Client: A glutamine on one of the target's helices meets two different loops of my nanobody. The target is a type II toxin-antitoxin system PemK/MazF family toxin from Hymenobacter sp. CCM 8763.

Target sequence: MVVGTLVRSPVPDTTPPKFKFWVIIGFADEGAEMGVVYLNTQPNAFIQRNPVLAALQMPVRHDARNLVDYDCYADCTELKRKSTAAIQQQLADEPAFVRGILEPAELAVLQAALRTSPKISPRDKKRFGIW

Starting nanobody: QVQLQESGGGLVQAGGSLKLSCTASGLTSSIKRMGWFRQIARKKREFVASILVIVGYTNYLDSVKGRFIISRDDAKNTLYLQMNSLKPEDTAVYYCAASTKVKGYRNPEKYDYWGQGTQVTVSS

Structure prediction before any mutation:
Amino acid sequence: MVVGTLVRSPVPDTTPPKFKFWVIIGFADEGAEMGVVYLNTQPNAFIQRNPVLAALQMPVRHDARNLVDYDCYADCTELKRKSTAAIQQQLADEPAFVRGILEPAELAVLQAALRTSPKISPRDKKRFGIW
Amino acid sequence: QVQLQESGGGLVQAGGSLKLSCTASGLTSSIKRMGWFRQIARKKREFVASILVIVGYTNYLDSVKGRFIISRDDAKNTLYLQMNSLKPEDTAVYYCAASTKVKGYRNPEKYDYWGQGTQVTVSS
């Protein structure tokens, strides 16, 4: 499982945790941290009203690979951080949460969008290998 | 608690290839990282490659990058090292190692479990 791997798992960002699709973008701190991008069915209203942020919603289409269950948008405005140790445990318990790997061209589109995001610090871009 | 067993070492001519294997058994659920180290007599163990279990994040010694490929079959608890374009300076005893920690991949002291080693000899 490498950069570009797509996962569907419960995330702690909500109470109660919801299932979300997300893509591994990079690793920092000797692999102890992952930087990931979340996918949504629709951008929220705040994002939709801001052309800079709206331009960073990158389509991920449902197709025969079954990486996602429906057409999504990768929210490349933000890079979410995850503990690698916690994800290792989660995926050891639930290997079916791994859906597959984006093609290199698809990953490159997300990485390019992330490089331009005004919401991601230059330090984080460098740490996670998207600068 | 975790036993590691290497295999696949041997004698090969320069430019040749070998594939090392390391099977883990016992209480393996706590393992976060596996790696390969090598040792030439009277020298310190040298980091060669590492991989995070499940997530597959890898690191390599600069001198082997592009020639060696670390991989893991998580279902079989088996670690591999594909060694290509072998050089006489790659001659060493190769050790499989496992860690319960993600960080410290280059430091042998951070690895909790070790195999017995397998000899790789590359002739000119």
């Amino acid at each position: 499982m490498v950069v570009g791997t797509l996962v569907r798992s419960p995330v702690p960002d909500t109470t109660p945790p919801k299932f979300k699709f997300w893509v591994i973008i990079g690793f920092a701190d000797e692999g102890a941290e992952m930087g990931v991008v979340y996918l949504n069915t629709q951008p929220n209203a705040f994002i939709q009203r801001n052309p800079v942020l709206a331009a960073l919603q990158m389509p991920v289409r449902h197709d025969a690979r079954n990486l996602v269950d429906y057409d999504c948008y990768a929210d490349c405005t933000e890079l979410k951080r995850k503990s690698t140790a916690a994800i290792q445990q989660q995926l050891a318990d639930e290997p079916a949460f791994v859906r597959g790997i984006l093609e290199p061209a698809e990953l490159a589109v997300l990485q390019a969008a992330l490089r331009t995001s005004p919401k991601i610090s230059p330090r984080d871009k460098k740490r996670f290998g998207i600068w | 608690q975790v036993q590691l067993q290497e295999s696949g070492g041997g004698l090969v001519q320069a430019g040749g290839s070998l594939k090392l294997s390391c099977t883990a058994s016992g209480l393996t659920s706590s393992i976060k990282r596996m790696g390969w180290f090598r040792q030439i007599a009277r020298k310190k163990r040298e980091f060669v490659a590492s991989i995070l279990v499940i997530v597959g994040y890898t690191n390599y010694l600069d001198s082997v990058k592009g020639r060696f490929i670390i991989s893991r079959d998580d279902a079989k608890n088996t670690l591999y090292l594909q060694m290509n374009s072998l050089k006489p300076e790659d001659t060493a005893v190769y050790y499989c190692a496992a860690s319960t920690k993600v960080k410290g991949y280059r430091n042998p002291e951070k690895y909790d479990y070790w195999g017995q080693g397998t000899q790789v000899t590359v002739s000119s």

Consultant: That glutamine is Q88. The site also includes strand residues F27, A32 and M34, the D29–G31 loop and the target's N-terminus. Numbering is sequential along each chain, with no antibody scheme. All structures and binding effects here are computed predictions, not laboratory measurements.

Client: Consider V55→F in the binder's CDR2. Does it raise, lower, or preserve binding?

Consultant: It lowers predicted binding sharply. Valine rests against target M34, whereas the phenylalanine design cannot be placed reliably. The ring may be too bulky here.

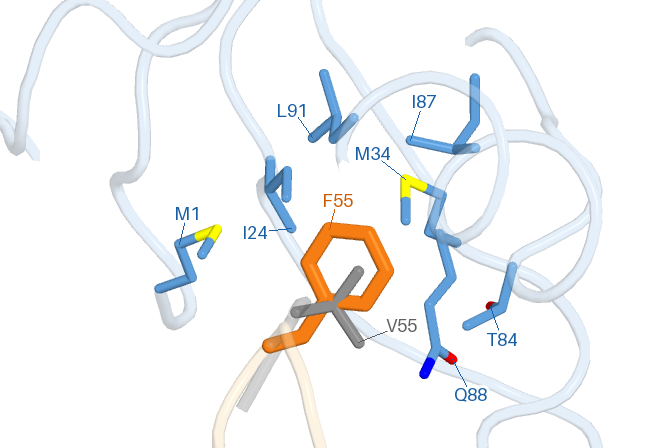
V55→F near target M34, Q88 and L91, with the old side chain gray, the new one orange and target residues blue. Each close-up shows one of several predicted models, with close polar atoms joined by dashes; the text goes by what most predictions agree on, which may be fewer bonds.

Client: Should I expect Y57→R, also in CDR2, to boost binding?

Consultant: No, expect a steep decline. Tyrosine lies against target F27 and G31, and with arginine no convincing complex emerges. A flexible, charged chain probably replaces that flat ring poorly.

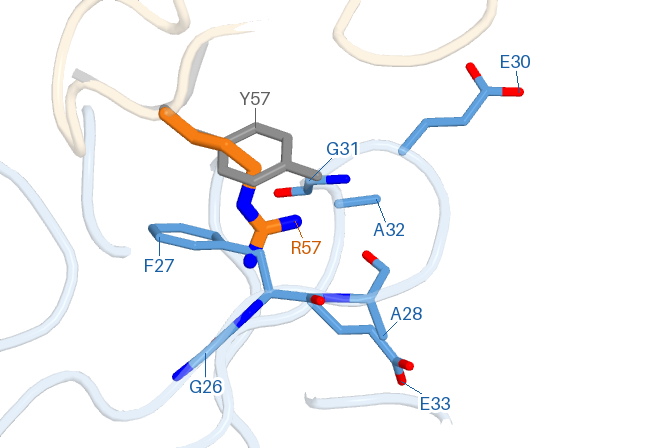
Y57→R laid onto the earlier design's pose, near target F27, E30 and G31.

Client: Does V55→I/G104→D make this a better binder?

Consultant: No, a far worse one, by prediction. V55 contacts target M34, and G104 in CDR3 makes a backbone hydrogen bond to target E30; the changed design has no dependable placement. Isoleucine might crowd its neighbours or aspartate repel E30, but the effects cannot be separated.

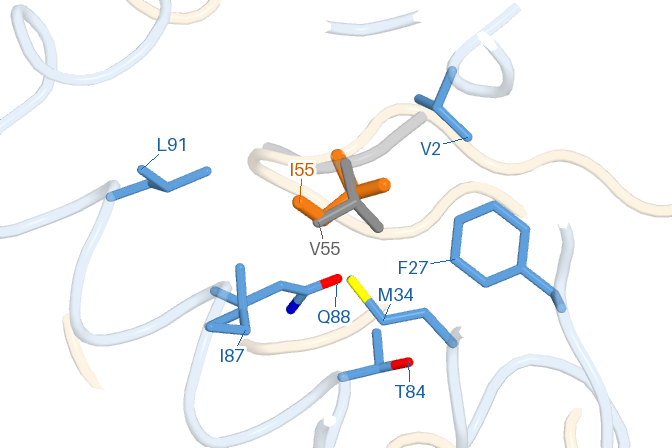
V55→I near target F27, M34 and L91.

Client: Tell me if G56→V in CDR2 compromises binding.

Consultant: It doesn't; it strengthens predicted binding. Valine keeps glycine's backbone hydrogen bond with target M1 and adds packing against M1 and V2, while binder I54 gains contact with target Q88. Covering the nonpolar N-terminus plausibly helps. This becomes the running best.

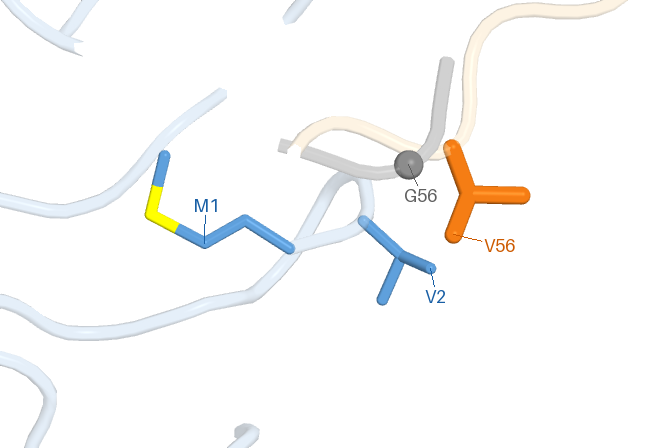
G56→V beside target M1 and V2.

Client: Predict the outcome of K32→S/L52→T on complex formation.

Consultant: It is predicted to be strongly disfavoured. K32 in CDR1 lies against target Q88 and makes a backbone hydrogen bond to it, while L52 in CDR2 covers target G31. With both shortened, the binding position becomes uncertain. Lost packing could be responsible, at either position or both.

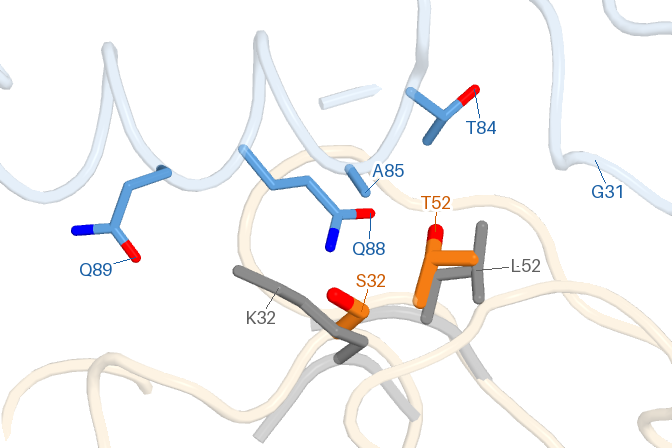
K32→S/L52→T near target G31, A85 and Q88.

Client: If we make K32→R, do we lose affinity?

Consultant: No, we gain it in the prediction. Arginine keeps both of lysine's interactions with target Q88, reaches A85 and hydrogen-bonds to Q89. Its broad, donor-rich tip seems to suit this helix face. Binder R33 loses its hydrogen bond to target E30's backbone, and binder V56 its packing on M1, yet this is the new running best, carrying G56→V with it.

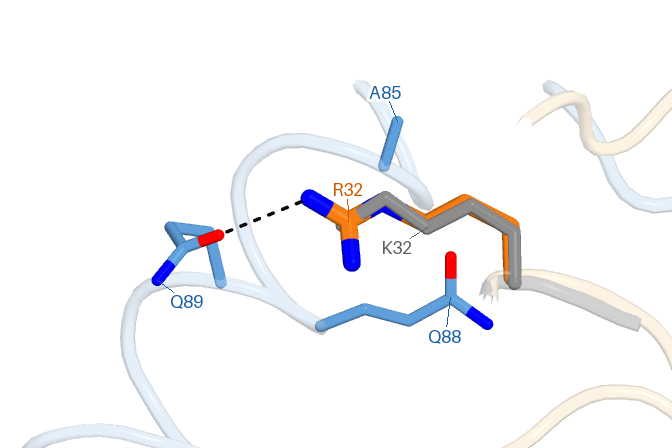
K32→R beside target A85, Q88 and Q89.

Client: Consider S29→T/L52→V. Does binding rise, fall, or hold?

Consultant: Predicted binding falls a long way. Binder S29 in CDR1 only grazes target Q89, and threonine makes no lasting contact. Valine gives up leucine's packing on target G31 and merely brushes E30, T84 and Q88. Binder I54 also loses target A92, and binder V102 loses A85. Leucine's reach may help seat the loops, though neither change is isolated.

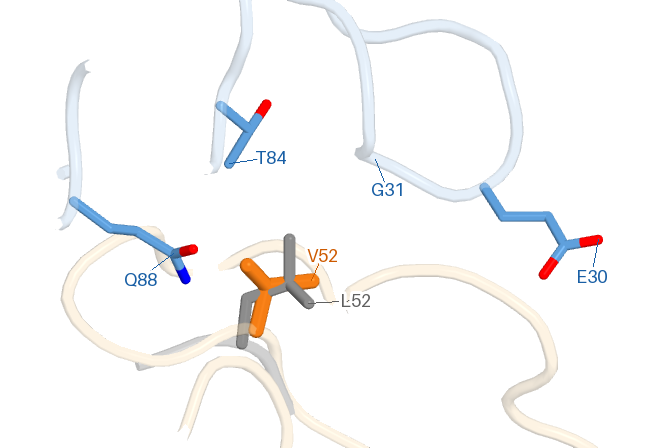
L52→V near target E30, G31, T84 and Q88.

Client: Should I expect V56→Q to boost binding?

Consultant: No, expect a large decline. Glutamine keeps the backbone bond with target M1 and the packing on V2, and binder R33 regains its bond to target E30, so the contacts don't explain it. Perhaps this spot prefers a compact, nonpolar side chain.

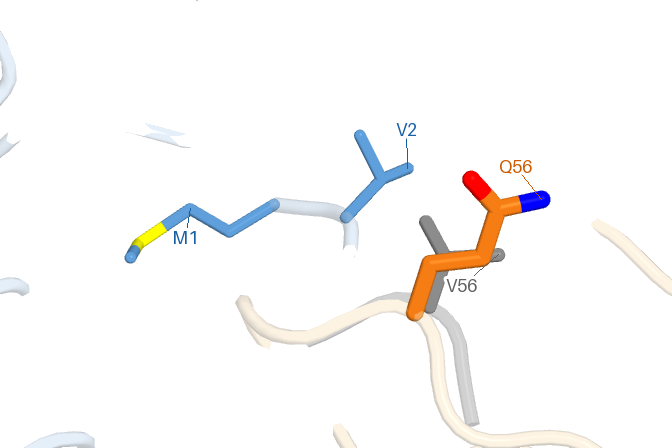
V56→Q beside target M1 and V2.

Client: Does Y57→H make this a better binder?

Consultant: No, it is predicted to be worse. Histidine meets target F27, E30 and G31 just as tyrosine now does, and binder R33 recovers its bond to E30. The contacts alone give no reason, though a smaller, more polar ring may cover this patch less well.

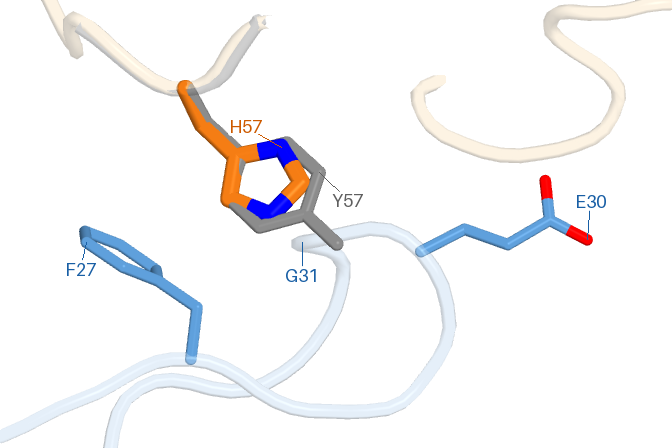
Y57→H beside target F27, E30 and G31.

Client: Tell me if V53→S/K103→M compromises binding.

Consultant: Yes, predicted binding is badly compromised. V53 in CDR2 makes a backbone hydrogen bond to target Q88, while K103 in CDR3 lies along target D29, E30 and A32 and forms a salt bridge with D29. The changed design finds no trustworthy fit. Methionine cannot make that bridge, but serine may share the blame.

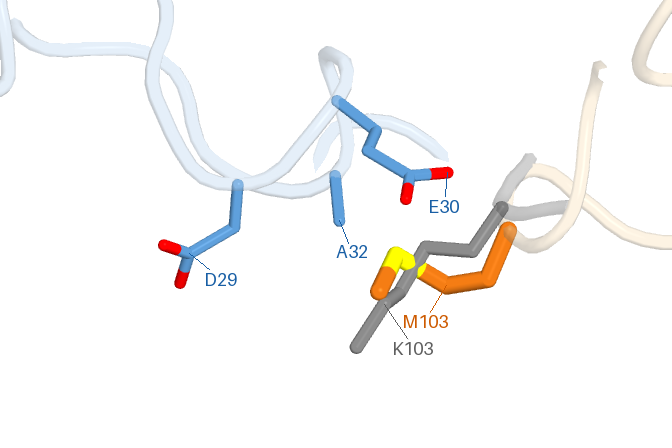
K103→M near target D29, E30 and A32.

Client: Predict the outcome of I54→F/N107→D on complex formation.

Consultant: It is predicted to be favoured. In CDR2, phenylalanine keeps isoleucine's backbone bond with target M1 and its packing on Q88, L91 and A92, though it no longer packs against M1. Position 107 in CDR3 has no persistent target contact either way. The ring may fit the helix better, but neither change can take the credit alone. Both join the running best.

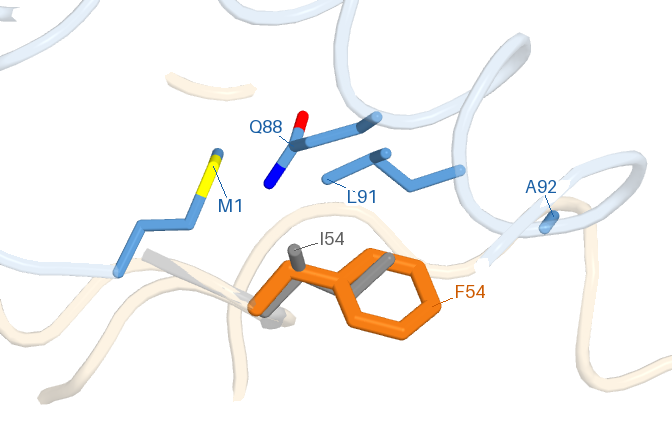
I54→F beside target M1, Q88, L91 and A92.

Client: If we make K103→N, do we lose affinity?

Consultant: Yes, predicted affinity falls steeply. Lysine's salt bridge with target D29 and its packing on D29, E30 and A32 give way to a hydrogen bond to D29's backbone. Asparagine is probably too short for this acidic loop, and it lacks the complementary charge.

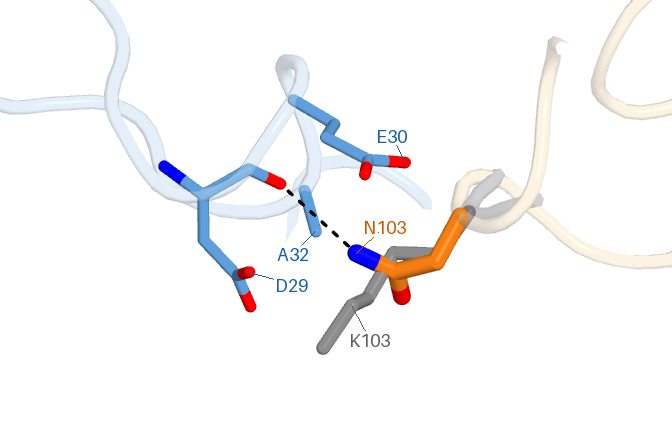
K103→N beside target D29, E30 and A32.

Client: Consider F54→A/K103→R. Does it raise, lower, or preserve binding?

Consultant: It lowers predicted binding. Alanine retains the backbone bond with target M1 but loses Q88, L91 and A92. Arginine keeps the D29 salt bridge and packing on D29 and A32, though not E30. Binder V55 picks up target M1, and binder V102 picks up G31, without making up the difference. I suspect the uncovered helix, but arginine's own effect is unresolved.

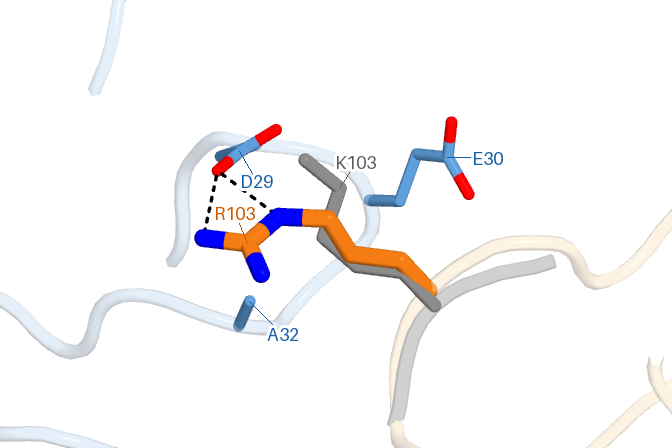
K103→R beside target D29, E30 and A32.

Client: Should I expect F54→E to boost binding?

Consultant: No, expect a severe decline. The backbone bond with target M1 survives, but packing on Q88, L91 and A92 disappears. A charged carboxylate is likely a poor partner for that largely nonpolar patch.

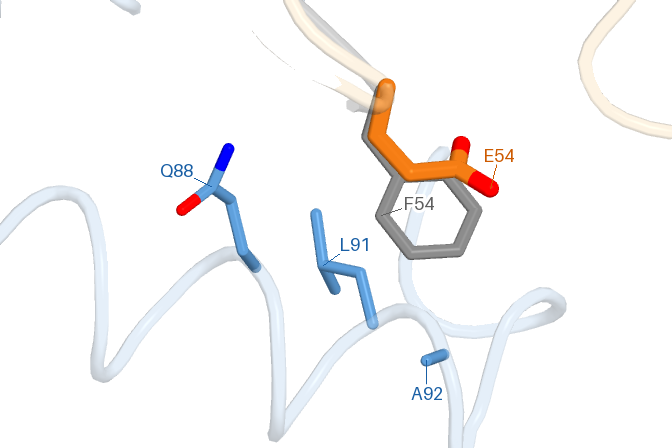
F54→E near target Q88, L91 and A92.

Client: Does F54→Y/V102→L make this a better binder?

Consultant: No, a worse one in the prediction. Tyrosine keeps phenylalanine's contacts. In CDR3, leucine keeps valine's contacts with target A32 and A85 and adds T84, while binder K103 loses A32. The hydroxyl may be unwelcome, or leucine may displace its neighbour; the contacts don't settle which.

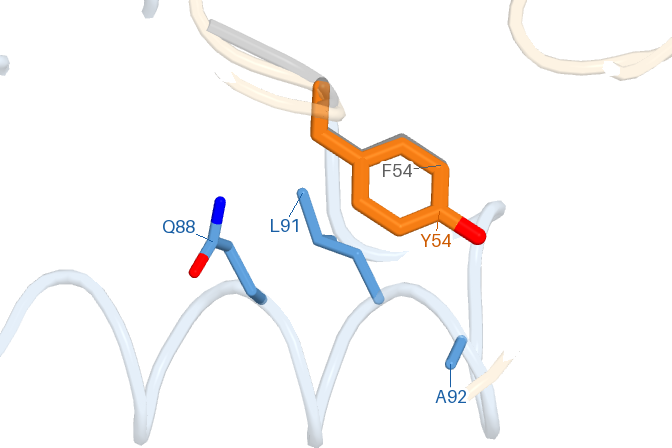
F54→Y beside target Q88, L91 and A92.

Client: Which design comes out best overall?

Consultant: The one carrying K32→R/I54→F/G56→V/N107→D. It is predicted to bind far better than the starting nanobody, with a confidently modelled interface.

Final sequence: QVQLQESGGGLVQAGGSLKLSCTASGLTSSIRRMGWFRQIARKKREFVASILVFVVYTNYLDSVKGRFIISRDDAKNTLYLQMNSLKPEDTAVYYCAASTKVKGYRDPEKYDYWGQGTQVTVSS

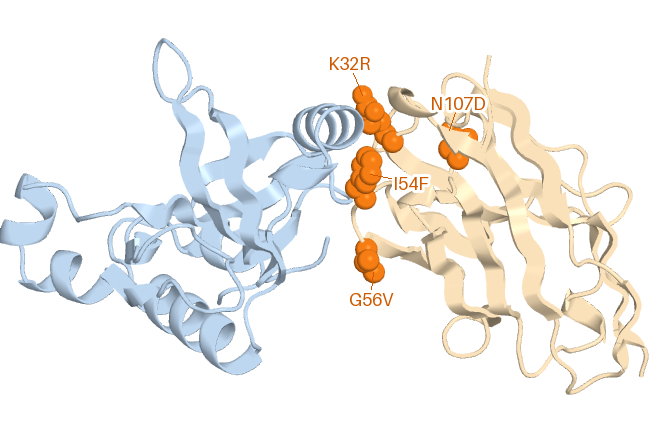
The final complex, with the target pale blue, the binder pale orange and side chains that differ from the start as orange spheres.

Client: So what does this target want from a binder?

Consultant: Along the target's helix, the predictions favour arginine at binder position 32, reaching A85, Q88 and Q89, and a large nonpolar side chain at 54, covering Q88, L91 and A92. At the target's N-terminus, they favour valine at binder position 56, with backbone bonds from 54 and 56 to M1.

Across the target's F27–A32 stretch, they favour binder Y57 against F27 and G31, and a long, positive side chain at 103, such as lysine, paired with D29. Binder L52, V53, V55, V102 and G104 are best retained, although only V55 is changed on its own.

They argue against phenylalanine at binder position 55, glutamate at 54, glutamine at 56, arginine or histidine at 57, and a short, neutral residue at 103.